# Editing a nanobody against archease

Target, archease from the Terrabacteria group: MRTNPGGYRTFDHTADIGLEAWGPTLAEALRAAADGLQALLVRAGPVRERVRRKFNVRAPDVAALTVAWLNELIFAFDVDFLVFRRFEVRAAAPTELTALGYGETVDRSRHQVGTAVKAATYHDLVVAVDPATTRIRVVLDV

Starting nanobody binder, numbered sequentially along the chain: DVQLQASGGGSVQAGGSLRLSCVASQNIEDFYSVGWYRQVPGSQRERVALIHDGGTDYAGSVEGRFTISRDNAKNSIYLQMNNLKPEDSAVYYCRAGTENGYWGQGTQVTVSS

Predicted complex (target, then binder):
Amino acid sequence: MRTNPGGYRTFDHTADIGLEAWGPTLAEALRAAADGLQALLVRAGPVRERVRRKFNVRAPDVAALTVAWLNELIFAFDVDFLVFRRFEVRAAAPTELTALGYGETVDRSRHQVGTAVKAATYHDLVVAVDPATTRIRVVLDV
Amino acid sequence: DVQLQASGGGSVQAGGSLRLSCVASQNIEDFYSVGWYRQVPGSQRERVALIHDGGTDYAGSVEGRFTISRDNAKNSIYLQMNNLKPEDSAVYYCRAGTENGYWGQGTQVTVSS
Repeated sequence: MRTNPGGYRTFDHTADIGLEAWGPTLAEALRAAADGLQALLVRAGPVRERVRRKFNVRAPDVAALTVAWLNELIFAFDVDFLVFRRFEVRAAAPTELTALGYGETVDRSRHQVGTAVKAATYHDLVVAVDPATTRIRVVLDV
Repeated sequence: DVQLQASGGGSVQAGGSLRLSCVASQNIEDFYSVGWYRQVPGSQRERVALIHDGGTDYAGSVEGRFTISRDNAKNSIYLQMNNLKPEDSAVYYCRAGTENGYWGQGTQVTVSS
């Protein structure tokens, strides 16, 4: 049985919040970053897999791809009030990501909405792609 | 493709009312959410009001003044806007939540002092 490889953590960054995420591949690190963002958006309450959302993200480089990916998720929350239980992420190149998100619209009787995240930013952004691991550090404007 | 047509915008004095309508090309019960968003030039679109599985959500700036509703038989969603303020001036868009996401054309609301 294989668990979700990679992980994430959050940290304080002045008046904002930072997110670190990692995994054995770029796709896994990007998935872990998405998971970390969801944990900020929904503070409590289990998220069900009632709907599926497609994502296609293109960017000129891996740093831009990471920011664009996280901003797509912030946009889905802001626009559709959509939160996710899990993601399937593919990143065949550092410039293109495809993903499926499995989740539901927020249900105020079951979910506590967490941090109001406005955007993922380039401030102090790190995306380090090494043969054994990818590491992401991003500051979220809250 | 989902087609969404918003209408009902216009110019009003502060304190006035407008009612926006949006007609969908598909049964609106098929969407996981329906709602109204607005955009001022140079800014990102922001949520105004949303109907979704957990009920309704309003932006704090419009709560108590705006009311979203829907009529499934007419494939329509509505936004009743009361006590309008100059800060409410924007292009208003309706949106239906789908797997691919889709925006219709907007309708201009202008509120003068």

All structures and outcomes described here are computed predictions that no experiment has verified.

## Trial 1: G54N+T98G

Is the G54N+T98G variant a poorer binder than the starting design, the first baseline?

Prediction: Yes, a far poorer binder. Binder Gly54 in CDR2 grazes the target's Thr105 to Arg108 stretch, and binder Thr98 in CDR3 grazes target Arg53. The variant has no reliable bound structure, so contacts cannot explain the loss. The baseline stays.

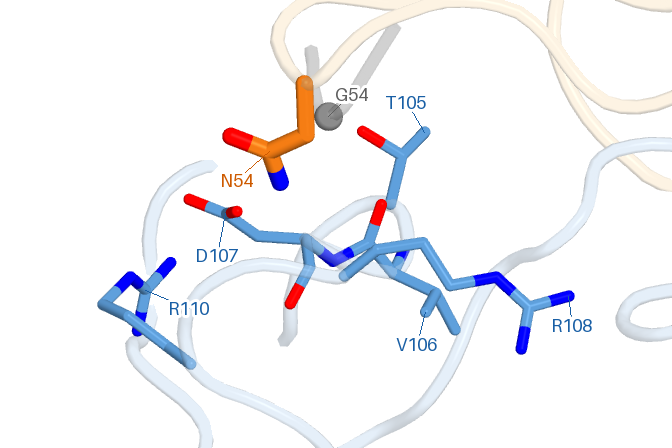
G54N overlaid on the earlier pose, with the old residue gray, the new orange, and target residues including Thr105 and Asp107 blue. Here and below, any dashes link polar atoms that lie close in one sampled model; the text follows the consensus of the predictions, so the two can differ.

## Trial 2: G54N+G97A

Does G54N+G97A weaken the interaction with the target?

Prediction: No, the interaction tightens. Where glycine hardly reached, binder Asn54 hydrogen-bonds to target Glu104 and the Thr105 backbone and rests against Asp107. Binder Ala97, like the glycine before it, only brushes target Asp80. Elsewhere, binder Glu99 gains a salt bridge to target Lys54, while binder His52 loses its bond to the target's Val106 backbone. The new amide plausibly suits this polar patch, though neither edit is isolated. Both enter the baseline.

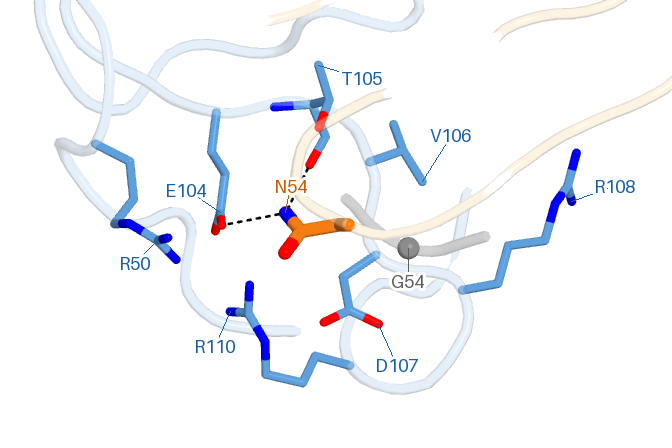
G54N beside target Glu104, Thr105 and Asp107.

## Trial 3: E99L+G101L

Could E99L+G101L boost the binder's affinity?

Prediction: No, it likely reduces binding sharply. Binder Glu99 forms salt bridges with target Arg52 and Lys54, while binder Gly101 skims target Arg53. The variant cannot be placed with confidence. Leucine cannot pair with these positive charges, which may contribute. Neither edit is kept.

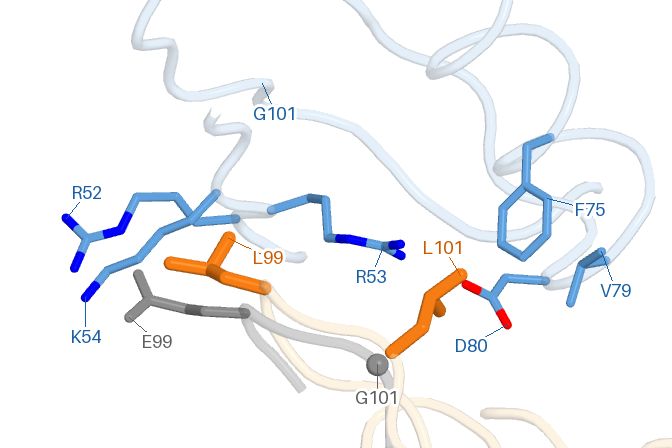
E99L+G101L overlaid on the earlier pose, near target Arg52, Arg53 and Lys54.

## Trial 4: T98G+G101P

Is the T98G+G101P variant a poorer binder than the baseline?

Prediction: No, it is a better binder. Binder Pro101 lies against target Arg53, which glycine only skimmed, and binder position 98 remains at the fringe of target Arg52 and Arg53. Binder Ala97 settles onto target Asp80, although binder Glu99 loses its salt bridge to target Lys54. Proline may hold CDR3 in a useful shape.

Both edits are carried forward. The baseline now contains the pair that fared badly in trial 1, so an edit's effect depends on its neighbors.

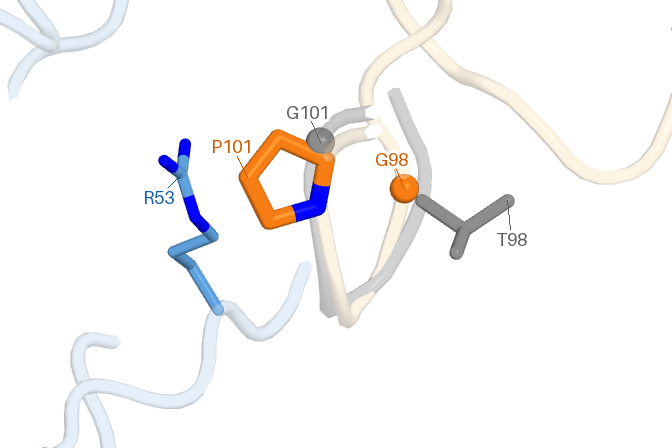
T98G+G101P beside target Arg53.

## Trial 5: L50E+A97V

Does L50E+A97V weaken the interaction?

Prediction: Yes, it weakens it greatly. Binder Leu50 touches target Asp80 and Phe81, and binder Ala97 also meets Asp80. No dependable pose emerges for the variant. Glutamate may repel the aspartate, and branched valine may crowd it. The baseline is unchanged.

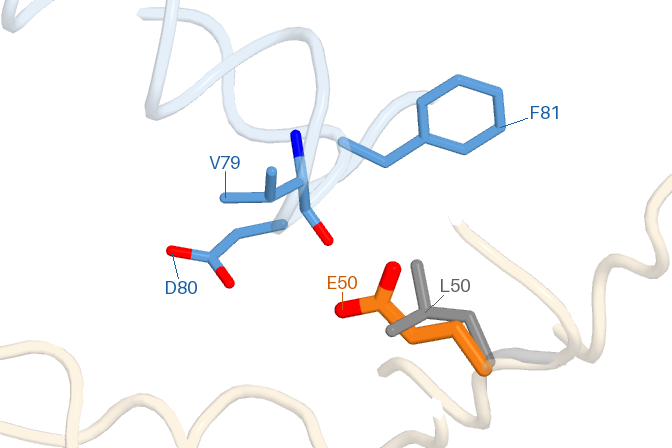
L50E overlaid on the earlier pose, near target Val79, Asp80 and Phe81.

## Trial 6: Y32R+R95T

Could Y32R+R95T strengthen binding?

Prediction: No, binding likely falls steeply. Binder Tyr32 in CDR1 covers target Val51 and Leu82 and hydrogen-bonds to Arg53, while binder Arg95 forms a salt bridge with target Asp80. The variant's placement is uncertain, but putting a positive charge near target Arg53 and removing a partner of Asp80 could both hurt. Both edits are dropped.

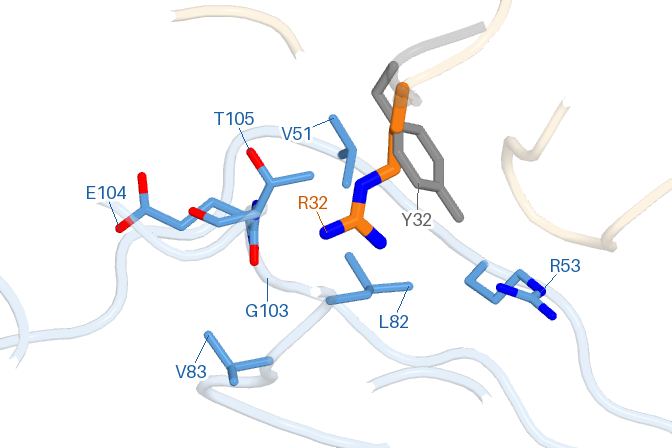
Y32R overlaid on the earlier pose, near target Val51, Arg53 and Leu82.

## Trial 7: T56I+A97L

Is the T56I+A97L variant a poorer binder than the baseline?

Prediction: Yes, much poorer. Binder position 56 has no lasting target contact with either side chain, and binder Leu97 meets target Asp80 as alanine did. Other contacts rearrange: binder Tyr37 gains a hydrogen bond to target Asp80, but binder Tyr32 loses its bond to target Arg53 and binder Arg95 leaves target Val79. Leucine's bulk may displace its neighbors, though T56I could share the blame. The baseline stands.

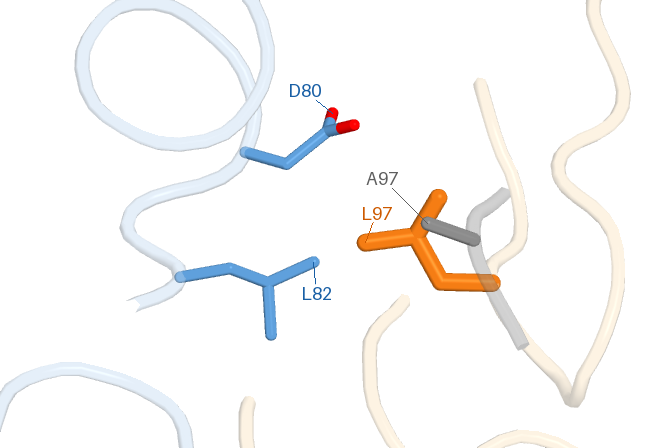
A97L beside target Asp80 and Leu82.

## Trial 8: S33G

Does S33G weaken the interaction?

Prediction: No, the interaction tightens. Binder Ser33 hydrogen-bonds to the backbone of target Asp80, whereas glycine makes no persistent contact. Meanwhile, the backbone of binder Gly98 gains a hydrogen bond to target Arg53. Removing the side chain may let the loops settle more favorably, outweighing the lost bond. S33G joins the baseline.

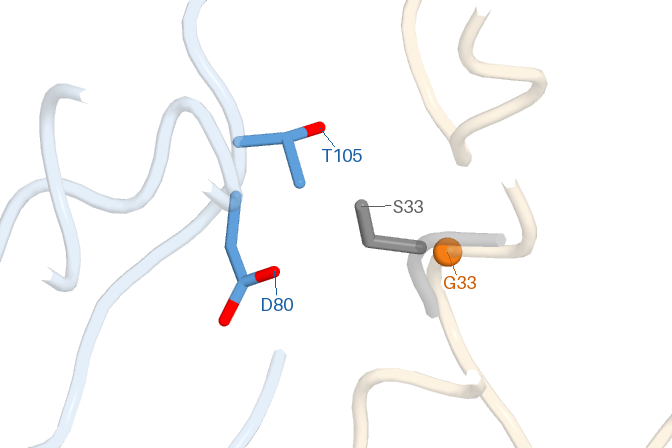
S33G near target Asp80 and Thr105.

## Trial 9: N54R

Could N54R raise the binder's affinity?

Prediction: No, it likely lowers it greatly. Binder Arg54 gains a salt bridge with target Asp107 but gives up asparagine's hydrogen bonds to target Glu104 and the Thr105 backbone. A short amide seems to fit here better than a long side chain of complementary charge. The baseline keeps Asn54.

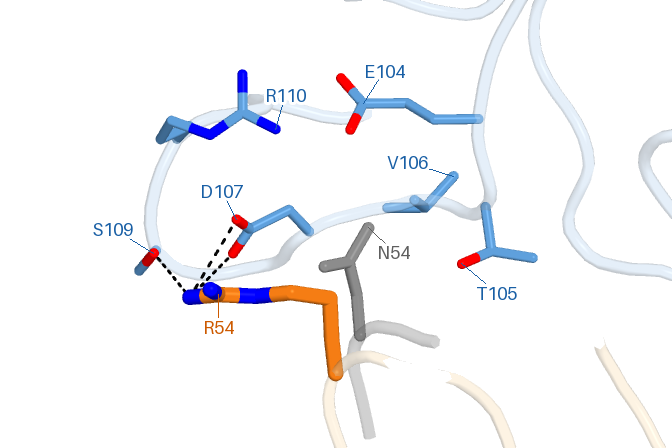
N54R beside target Glu104, Thr105 and Asp107.

## Trial 10: Y32S+N100R

Is the Y32S+N100R variant a poorer binder than the baseline?

Prediction: Yes, a poorer binder. Binder Ser32 still touches target Val51 but lacks tyrosine's contact with Leu82 and hydrogen bond to Arg53. Binder Arg100 brings a positive charge close to target Lys54, which asparagine merely brushed. Lost packing and repulsion may both matter. Neither edit is retained.

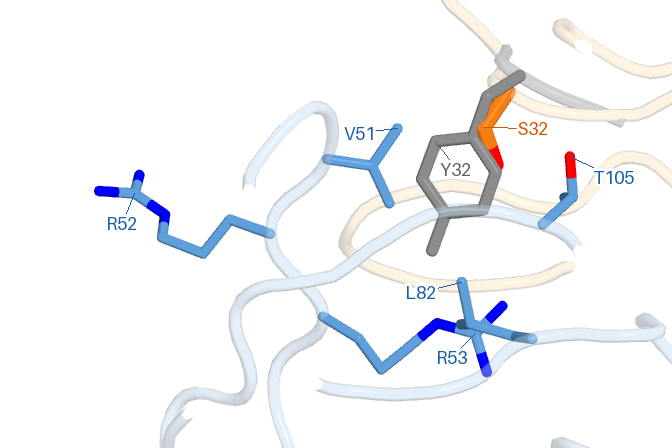
Y32S near target Val51, Arg53 and Leu82.

## Trial 11: L50S

Does L50S weaken the interaction?

Prediction: Yes, severely. Binder Leu50 leans on target Asp80, but serine holds no stable contact, and the binder shifts. Binder Arg47 and His52 lose their hydrogen bonds to the target's Asp78 backbone and Thr105, respectively. Leucine appears to support the seating of the wider interface, and it stays.

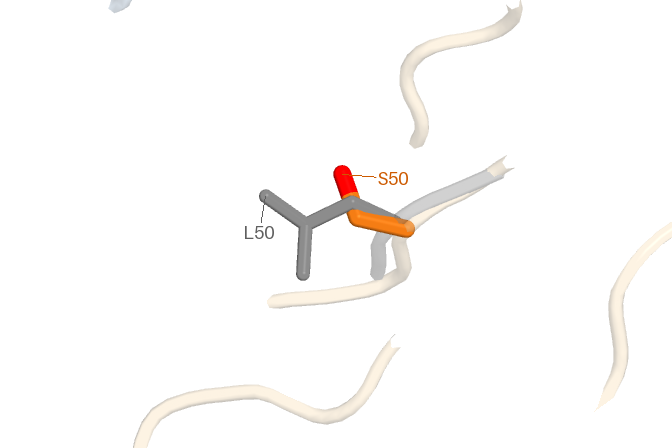
L50S, with the old binder overlaid on the new pose.

## Trial 12: Y32L

Could Y32L boost binding?

Prediction: No, it likely reduces binding greatly. Binder Leu32 preserves the contacts with target Val51 and Leu82 and adds Thr105, but cannot hydrogen-bond to Arg53. Nonpolar contact alone seems insufficient, suggesting a role for tyrosine's hydroxyl, its flat ring or both. The baseline keeps Tyr32.

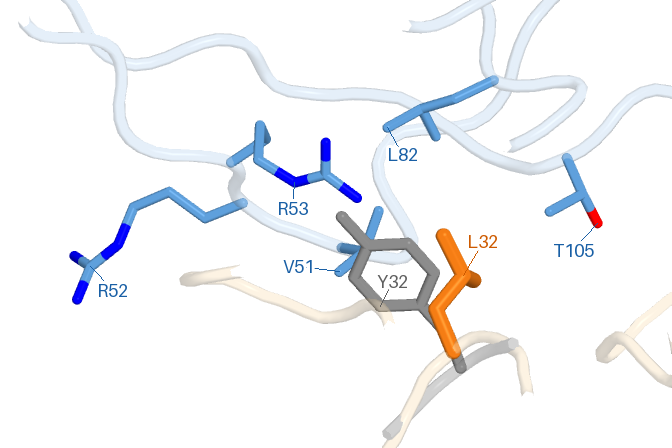
Y32L among target Val51, Arg53, Leu82 and Thr105.

## Trial 13: D57L+G98R

Is the D57L+G98R variant a poorer binder than the baseline?

Prediction: Yes, by a wide margin. Binder Leu57 retains aspartate's contact with target Phe81 but loses the salt bridge to Arg108. Binder Arg98 only grazes target Arg52 and Arg53, without glycine's backbone hydrogen bond. Both edits make the binder more positive near target arginines, a plausible cost. Both are discarded.

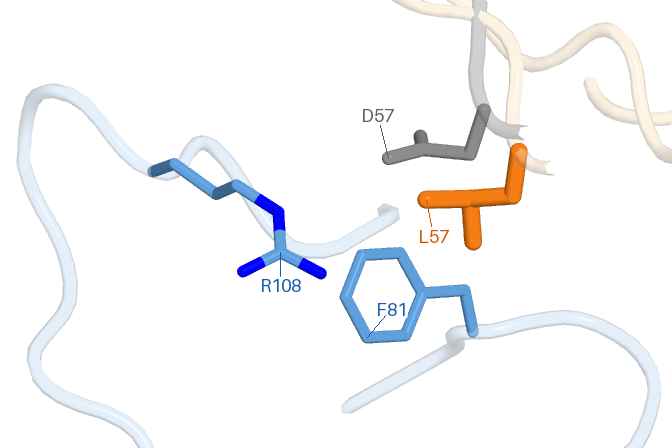
D57L beside target Phe81 and Arg108.

## Trial 14: A97M+G98D

Does A97M+G98D weaken the interaction?

Prediction: Yes, it weakens it sharply. Binder Met97 meets target Asp80 as alanine did, while binder Leu50 loses touch with that residue. Binder Asp98 loses glycine's backbone bond to target Arg53 and brushes Arg52 without forming a salt bridge. This part of CDR3 may need small residues more than matching charge. The baseline remains.

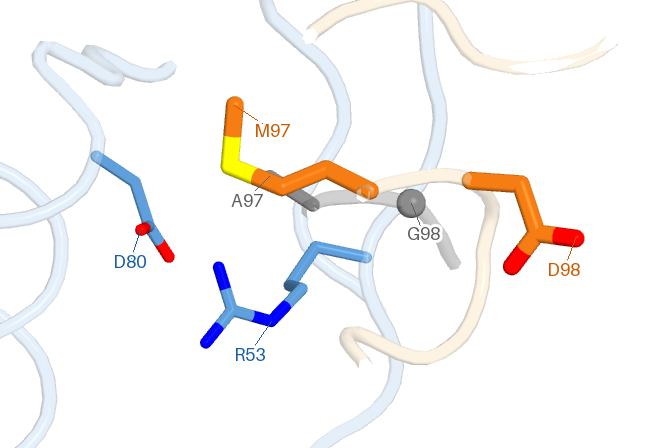
A97M+G98D near target Arg53 and Asp80.

## Trial 15: R95F+E99Y

Could R95F+E99Y increase affinity for the target?

Prediction: No, affinity likely drops far below the baseline's. Binder Arg95 and Glu99 form salt bridges with target Asp80 and Arg52, respectively, which uncharged rings cannot reproduce. That is a possible cause, but the variant yields no trustworthy complex to inspect. Neither edit is kept.

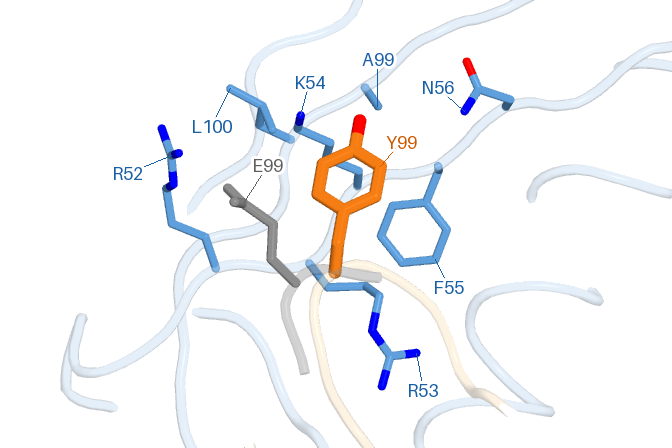
E99Y overlaid on the earlier pose, near target Arg52, Arg53 and Lys54.

## Trial 16: E99D+P101Y

Is the E99D+P101Y variant a poorer binder than the baseline?

Prediction: Yes, far poorer. Binder Asp99 scarcely reaches target Arg52, losing glutamate's salt bridge and its backbone pairing with target Lys54. Binder Tyr101 keeps proline's contact with target Arg53 and adds a hydrogen bond, but binder Gly98 loses its own. Side-chain length probably matters at position 99, though the edits cannot be separated. The baseline holds.

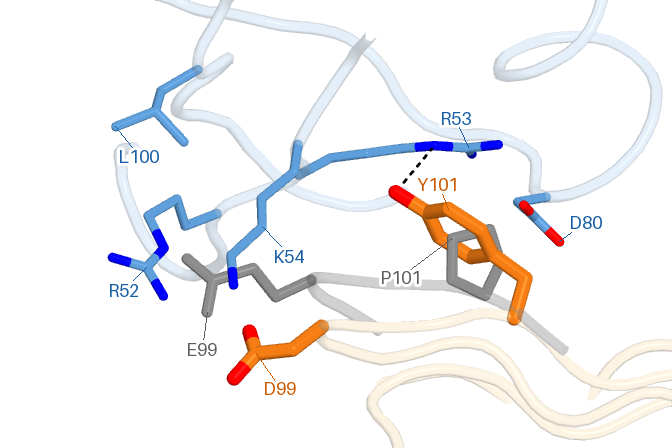
E99D+P101Y beside target Arg52, Arg53 and Lys54.

## Trial 17: L50F

Does L50F weaken the interaction?

Prediction: Yes, it weakens it. Binder Phe50 rests on target Asp80 as leucine did, and binder Tyr32 and His52 even gain contacts with target Thr105 and Phe81, respectively. The contacts do not explain the decline. The baseline keeps Leu50.

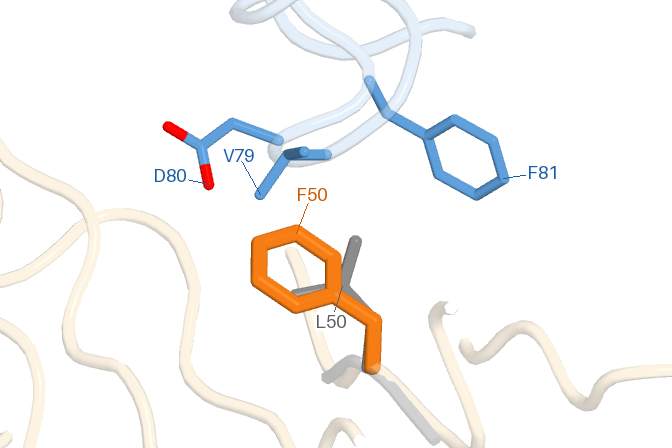
L50F near target Val79, Asp80 and Phe81.

## Trial 18: E99W+P101D

Could E99W+P101D boost binding?

Prediction: No, it likely reduces binding severely. Binder Glu99 and Pro101 engage the target strand from Arg52 to Lys54, and the variant finds no convincing pose. Losing glutamate's salt bridge, proline's rigidity or both may be responsible. Both edits are set aside.

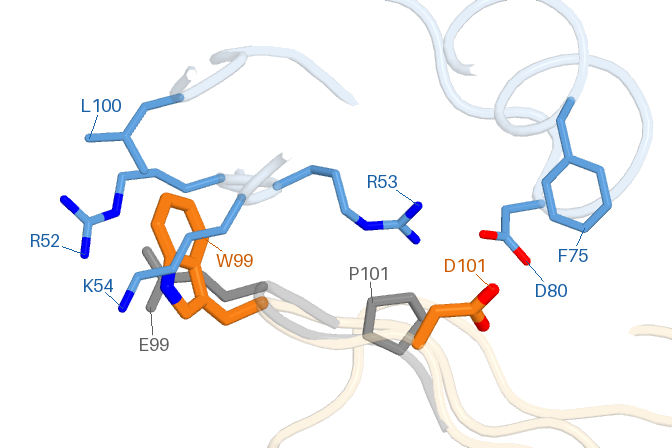
E99W+P101D overlaid on the earlier pose, near target Arg52, Arg53 and Lys54.

## What this target wants from a binder

The best design carries S33G+G54N+G97A+T98G+G101P and is predicted to bind far better than the starting nanobody, with a confidently modelled interface.

Its sequence: DVQLQASGGGSVQAGGSLRLSCVASQNIEDFYGVGWYRQVPGSQRERVALIHDNGTDYAGSVEGRFTISRDNAKNSIYLQMNNLKPEDSAVYYCRAAGENPYWGQGTQVTVSS

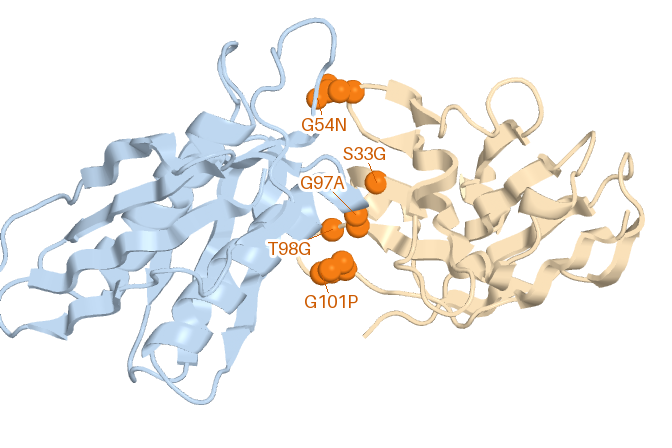
The final complex, with the target pale blue, the binder pale orange, and side chains that differ from the start as orange spheres.

Along the target's basic Arg52 to Lys54 strand, the predictions favor a binder with glutamate at 99 for charge and reach, glycine at 98 together with proline at 101, and tyrosine at 32 for both packing and hydrogen bonding.

Around target Val79 and Asp80, they favor a medium-sized nonpolar Leu50, a positive Arg95, and small Ala97 and Gly33 in the binder. Its framework residues Tyr37, Arg47 and Trp103 also contact this region but are untested. At the target's Glu104 to Arg108 stretch, they favor the amide of binder Asn54 and the negative charge of binder Asp57.

The predictions argue against bulk at binder positions 97 and 98, a much smaller or larger residue at 50, removing established salt bridges, and adding positive charge beside the basic strand. Single edits support the preferences at 32, 33, 50 and 54, while the rest are inferred from paired edits and are less certain.